Mutating a minibinder against BolA

The surface covered by the binder lay along a helical stretch of the bacterial transcriptional regulator BolA and its neighbouring loops and strands. All structures and effects below came from a model's prediction and assessment of the interface, and none was measured.

Target sequence: MMNIDNTAAPATRMERIRSRLETALSPVECVLEDDSARHRGHAGAASGGGHYNLRIISSQFEGLRLVMRHRLVYDSVHDMMHNEIHALAIVALAPSEVA

Starting 94-residue binder: MLSKEEEILLASRELASRVVNAIPPLFSEEEEEEIRKKIAEIIKKGLEEGKSYEDIEDEVIGYLLKKYPYANIDKYFNELVDLIEDFLKKFLKR

Here is the predicted structure of the unmutated complex.
Amino acid sequence: MMNIDNTAAPATRMERIRSRLETALSPVECVLEDDSARHRGHAGAASGGGHYNLRIISSQFEGLRLVMRHRLVYDSVHDMMHNEIHALAIVALAPSEVA
Amino acid sequence: MLSKEEEILLASRELASRVVNAIPPLFSEEEEEEIRKKIAEIIKKGLEEGKSYEDIEDEVIGYLLKKYPYANIDKYFNELVDLIEDFLKKFLKR
């Protein structure tokens, strides 16, 4: 029996992305924007995946290089990267770097 | 026998070619040539300035992330990072 919409509504794609980031990285700031409408006219955007902009601030990024910060973000949502996230533009900062 | 400057130039061109060739053809041939030249420039300047392989890697990857707004990059991201890191570590240990 599938639980469709009475006790727990299915989380939106945006909510699932945010939840995974919050669980994995405990961010002090996690601003996620669905930018898919701006990119819908591109020839390669025919799939069901979305375009997202992410600004995320986490103490887990302290001392980490750009590459390692991106890896942590991608790992948090890795199973969504193939079908649900077509592009993810990431700004990943440590709290000490917020100016 | 190649000079240090010649070794840096050739290594920079070789690594840039390997990076572009590891990416599915998402760009025109003209765009790929522009990307290859930019990556080679980043690597060459970084090696000439004595930057760490980490700093050079960050600059190349940062440039590429701006060029991949419409592809699922997690499959290629780890491969690109490993390719760049392995190449530069071997080159710098000579």

1. The first variant changed N to L at position 72, I to N at 73 and D to H at 74, all in a loop, and N to E at 78 in helix 4. The starting design had no reliable placement from which to read contacts. Predicted affinity rose, and the mutations were kept. H74 rested against target Y74, L72 and N73 grazed target Y74 and H86 respectively, and E78 formed a salt bridge with target R71. Ring packing and charge pairing may both have helped.

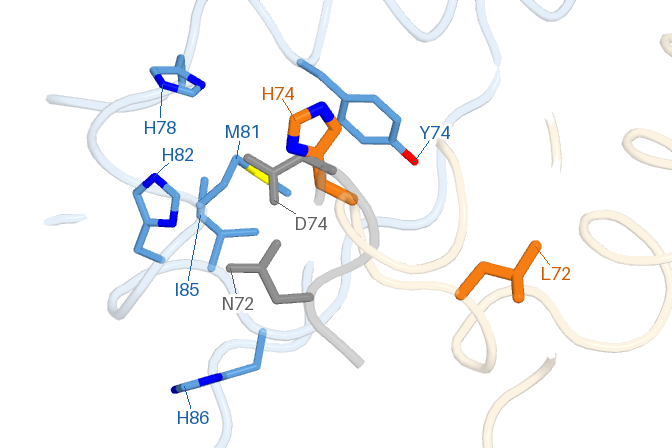
D to H at position 74 and N to L at 72 (old side chains gray, new orange), with target Y74, M81 and H86 (blue). These views use one predicted model apiece and draw its polar contacts as dashes; the text follows the consensus of the predictions, so the two can differ.

2. D became K at position 58 (helix 3), and F became K at 77 (helix 4). D58 had paired with target R65 and hydrogen-bonded to the backbone of target L66 and V67, while F77 lay against target V67, H70 and Y74. Predicted binding was far weaker, with no dependable pose. Lysine probably suited neither a positive site nor a hydrophobic one.

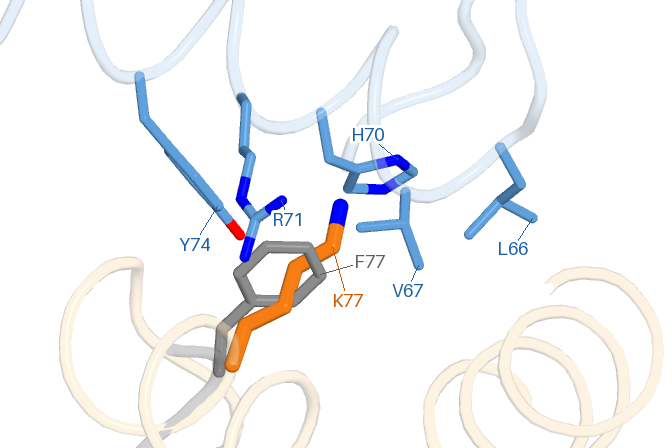
F to K at position 77, overlaid on the earlier pose, with target V67, H70 and Y74.

3. Helix 3 received E to D at position 54 and E to P at 57, where the glutamates had contacted target R65 and V67, respectively. This was a much poorer predicted binder and could not be placed reliably. Proline, lacking a backbone NH, may have disrupted the helix.

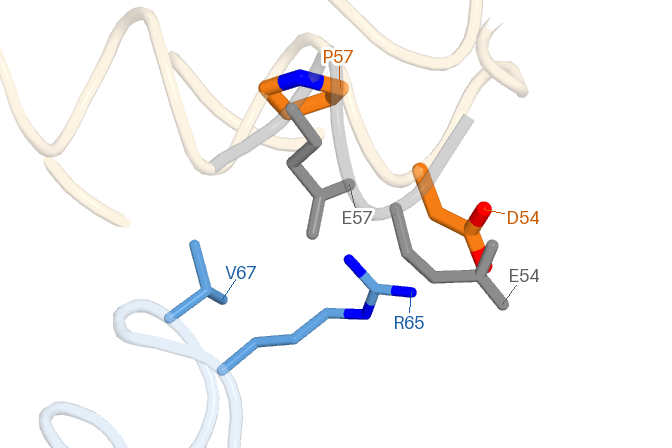
E to D at position 54 and E to P at 57, with target R65 and V67.

4. D to Q at position 58 and E to D at 78 altered the salt-bridge partners of target R65 and R71. Predicted affinity fell sharply, and the pose became uncertain. Lost charge at 58 or shorter reach at 78 could have been responsible.

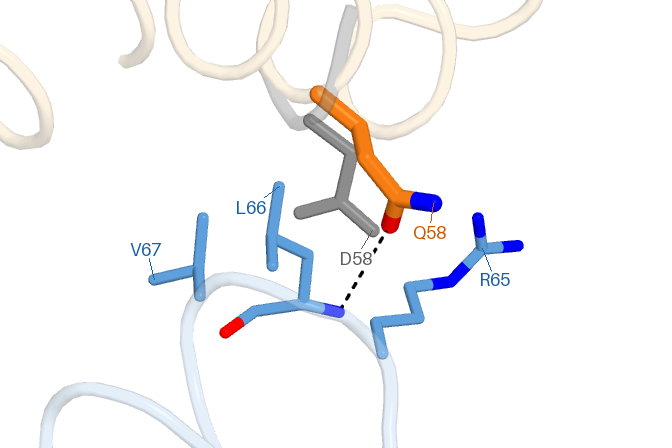
D to Q at position 58, with target R65, L66 and V67.

5. E to F at position 57 and F to Y at 77 replaced two residues touching target V67. The pair was predicted to impair binding severely, leaving no clear pose. The added ring may have crowded the interface, or the tyrosine hydroxyl may have been costly to bury.

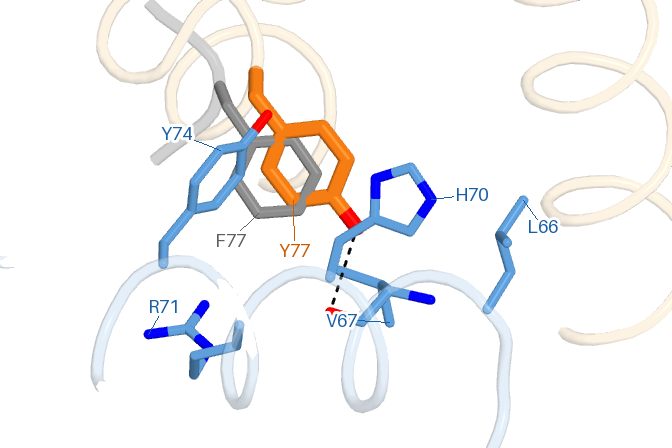
F to Y at position 77, with target V67, H70 and Y74.

6. This variant combined E to L at positions 57 and 78, D to L at 58 and D to Y at 82. The four acids had faced target R65 through V67 or R71. It was expected to be a far weaker binder and had no settled placement. Hydrophobic side chains presumably could not satisfy the target's arginines.

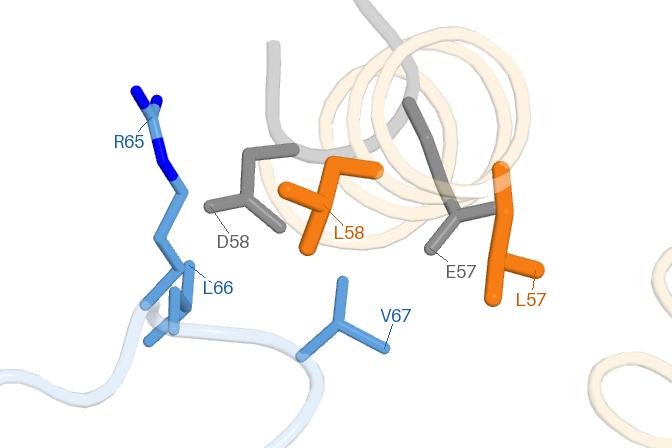
D to L at position 58 and E to L at 57, with target R65, L66 and V67.

7. P to A at position 24 (helix 1) and Y to W at 53 (helix 3) changed residues without lasting target contacts. Predicted binding was stronger, making this the best design so far. W53 brushed target R65, while E54 lost its backbone hydrogen bond to that arginine. These contacts did not explain the gain.

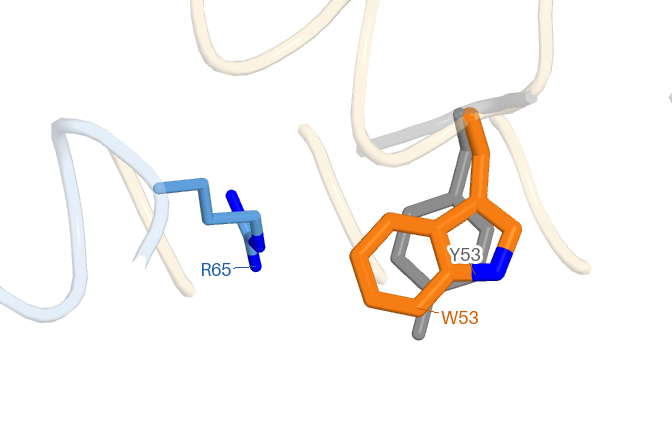
Y to W at position 53, with target R65.

8. E to I at position 7, P to E at 25 and E to A at 49, all outside the interface, accompanied E to T at 57. E57 had been salt-bridged to target R65 and touched target V67. Predicted affinity fell. T57 only skimmed the arginine, probably being too short and uncharged to hold it. Binder E85 picked up that salt bridge, but D58 lost its hydrogen bond to target V67.

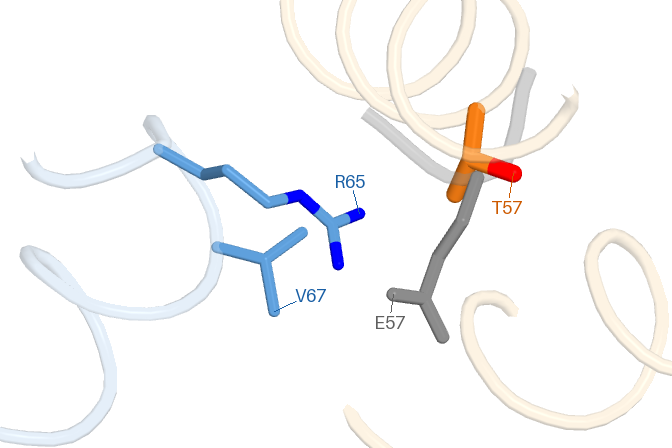
E to T at position 57, with target R65 and V67.

9. The mutations were D to H at position 58, L to V at 65, F to Y at 77 and V to L at 81. Alongside the contacts of D58 and F77, L65 had touched target H70, and V81 target V67. Predicted binding was much weaker, without a credible pose. Losing the aspartate was one plausible cause, and altered hydrophobic packing another.

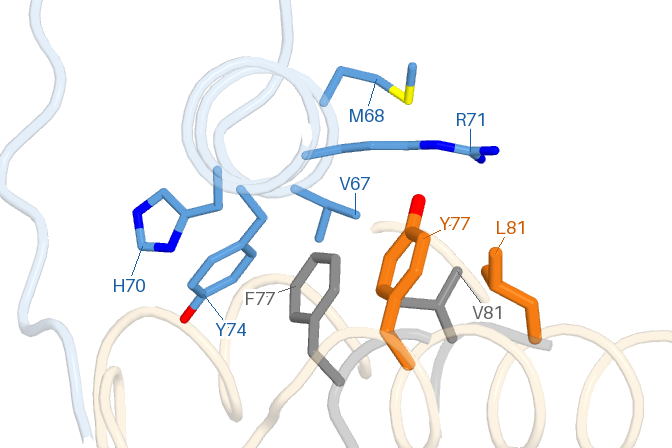
F to Y at position 77 and V to L at 81, with target V67, H70 and Y74.

10. I became V at position 39, L became G at 65, and K became G at 93. Only L65, in helix 3, had touched the target, at H70. The variant was a better predicted binder and was carried forward. G65 grazed target A89, I61 gained target L66, and E54 recovered its bond to target R65. Binder Y70 left target D35, H51 and N53 for H42. Removing the leucine may have let the helix settle closer.

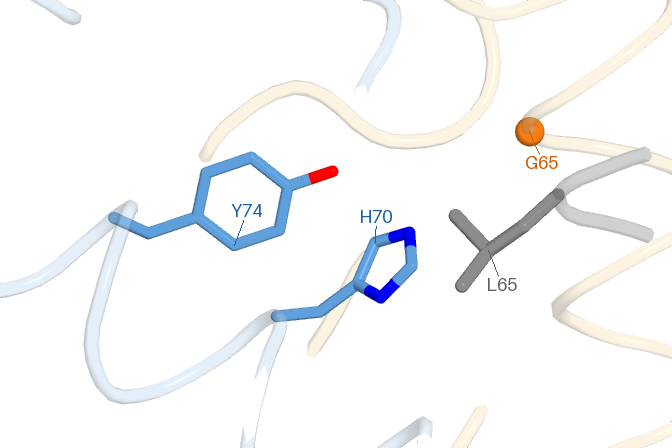
L to G at position 65, with target H70 and Y74.

11. D to I at position 58 and E to Q at 78 replaced the acids paired with target R65 and R71. Predicted affinity fell steeply, and no reliable pose emerged. Neither replacement could form a salt bridge, and isoleucine's side chain could not accept hydrogen bonds, which likely mattered.

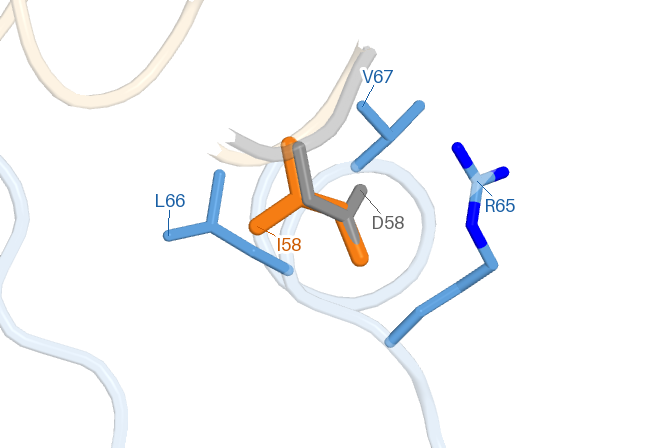
D to I at position 58, overlaid on the earlier pose, with target R65, L66 and V67.

12. E to R at position 31, D to K at 58, I to R at 61 and N to E at 73 came together. D58 and I61 had covered target R65 through V67, while E31 brushed target H42, and N73 target M81 and H86. The result was expected to be a much weaker binder, with its placement unresolved. Positive charges near target R65 were probably repelled.

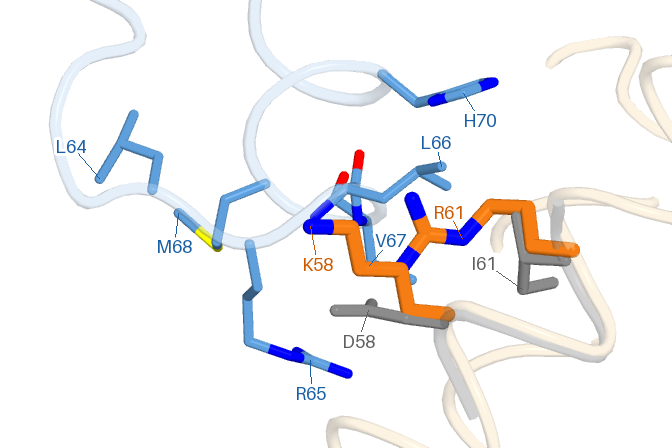
D to K at position 58 and I to R at 61, overlaid on the earlier pose, with target R65, L66 and V67.

13. N to S at position 21 (helix 1) and K to P at 75 (loop) involved no persistent target contacts. They were predicted to improve binding and were retained. Neither new residue engaged the target, but N73 now packed against target M81 and hydrogen-bonded to the backbone of target M81 and I85. H74 released target M81, and L72 lost a hydrogen bond to target Y74. Proline may have stiffened the loop in a shape favoring N73.

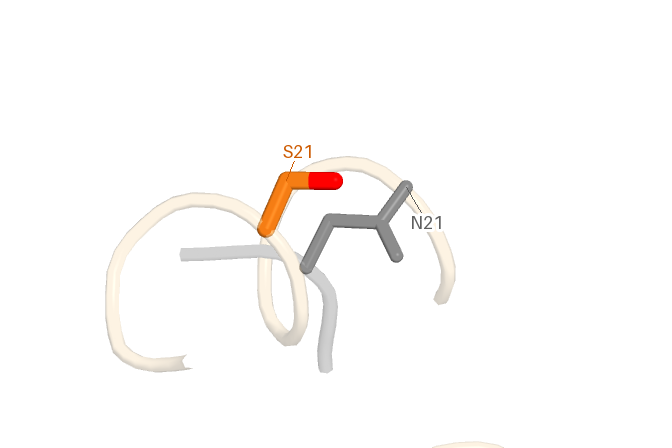
N to S at position 21, with no target residue near enough to draw.

14. P to E at position 25, off the interface, joined I to M at 61 and G to L at 65. I61 had rested on target L66 and V67, and G65 had grazed target A89. Predicted binding was far weaker. M61 kept only target V67, L65 met target H70, and the pose shifted, drawing P69 off target A87 and Y70 off target H42. Bulk at 65 plausibly displaced the loop, although methionine may have contributed.

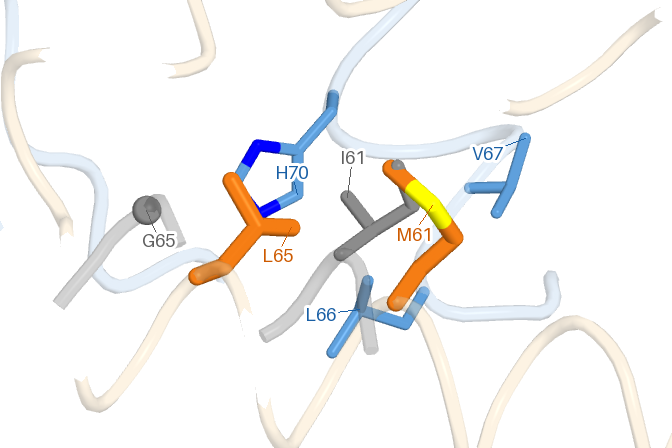
I to M at position 61 and G to L at 65, with target L66, V67 and H70.

15. K to E at position 67 and R to Q at 94 changed residues with no regular target partner. Predicted affinity was essentially unchanged, and the mutations were not kept. The replacements also stayed clear of the target, which probably made their charge unimportant.

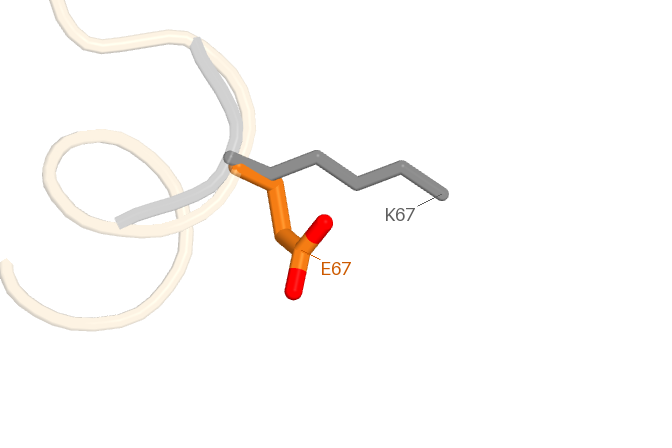
K to E at position 67, with no target residue near enough to draw.

16. L to E at position 9, outside the interface, came with E to Q at 57 and H to M at 74. E57 had paired with target R65, and H74 had leaned on target H82. This was a poorer predicted binder. M74 reached target H78, M81 and H82, but Q57 traded the salt bridge for a hydrogen bond, and D58, Y70 and N73 each lost a contact. Those losses apparently outweighed the extra packing.

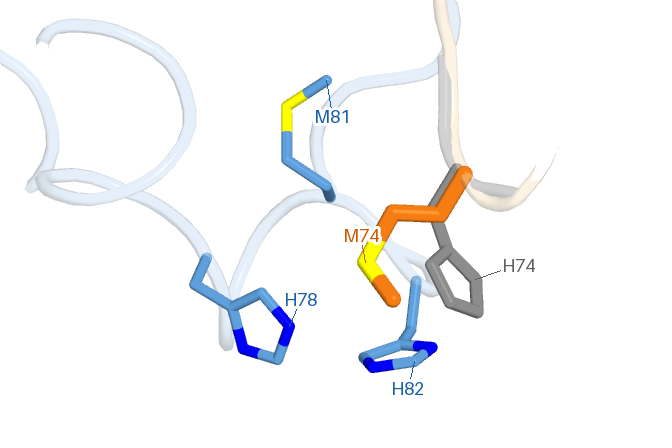
H to M at position 74, with target H78, M81 and H82.

17. E to Q at position 57 and H to R at 74 changed the same partners of target R65 and H82. Predicted affinity fell far below that of the best design so far. Q57 again hydrogen-bonded to target R65, and R74 formed a salt bridge with target D75, while Y70, L72 and N73 lost packing. The new bridge may have pulled the loop out of position.

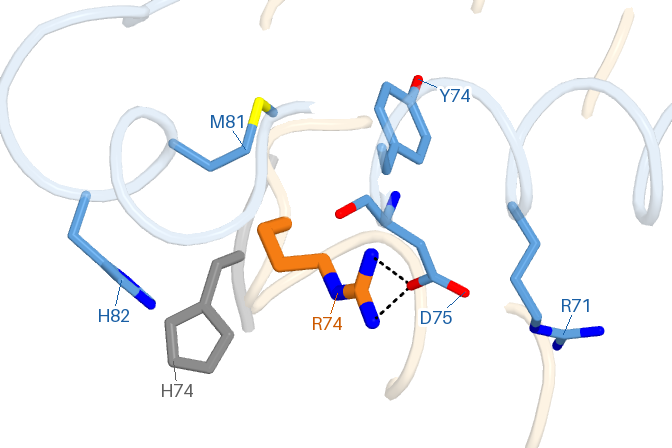
H to R at position 74, with target Y74, D75 and H82.

18. E became D at position 57, and N became T at 73. E57 had contacted target R65 and V67, and N73 had bonded to the backbone of target M81, I85 and H86. The mutations were predicted to impair binding greatly. D57 kept the salt bridge but lost target V67, T73 made only glancing contacts, and E54 and Y70 each lost a hydrogen bond. Both replacements probably lacked the necessary reach.

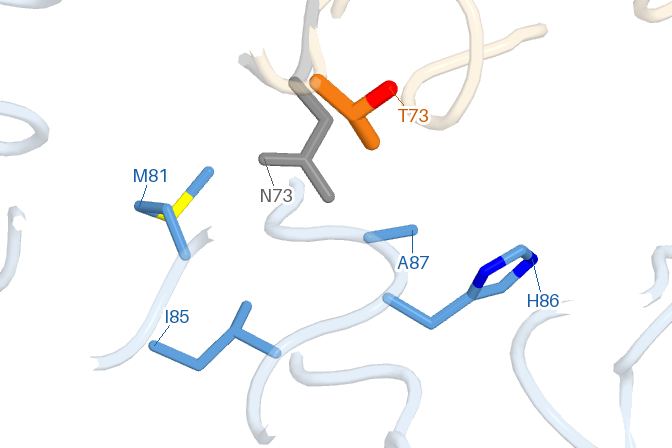
N to T at position 73, with target M81, I85 and H86.

Variant 13 was the best overall, combining the mutations of variants 1, 7, 10 and 13. It had a confidently modelled interface and was a far better predicted binder than the starting design.

Final sequence: MLSKEEEILLASRELASRVVSAIAPLFSEEEEEEIRKKVAEIIKKGLEEGKSWEDIEDEVIGYLGKKYPYALNHPYFEELVDLIEDFLKKFLGR

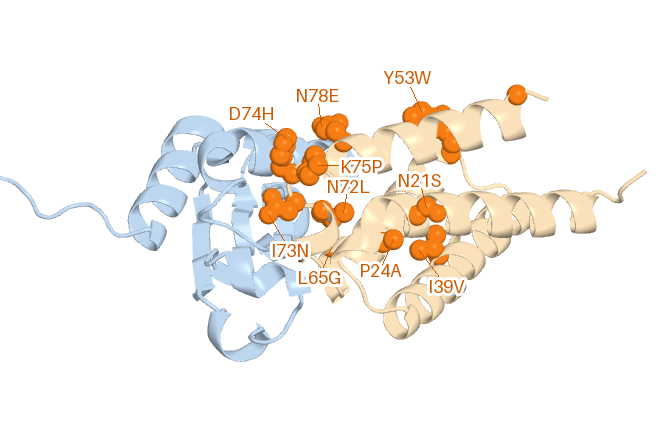
The final complex, with the target pale blue, the binder pale orange and side chains differing from the start as orange spheres.

The predictions favored acids facing the target's arginines: binder E57 and D58 at target R65, and binder E78 at target R71. D58 also accepted hydrogen bonds from the target backbone, while E57 was long enough to touch target V67. Hydrophobic binder residues I61, F77 and V81 covered the patch formed by target L66, V67, H70 and Y74. The favored design also had glycine at 65 and proline at 75, with a loop that set Y70 and H74 against target histidines and offered the amide of N73 to the target backbone.

The predictions disfavored variants that neutralized or shortened those acids, put positive charge near target R65, added polarity at binder position 77, restored bulk at 65, or gained contacts at 74 at the expense of the surrounding loop. Because every variant carried several mutations, each single-position preference remained an inference.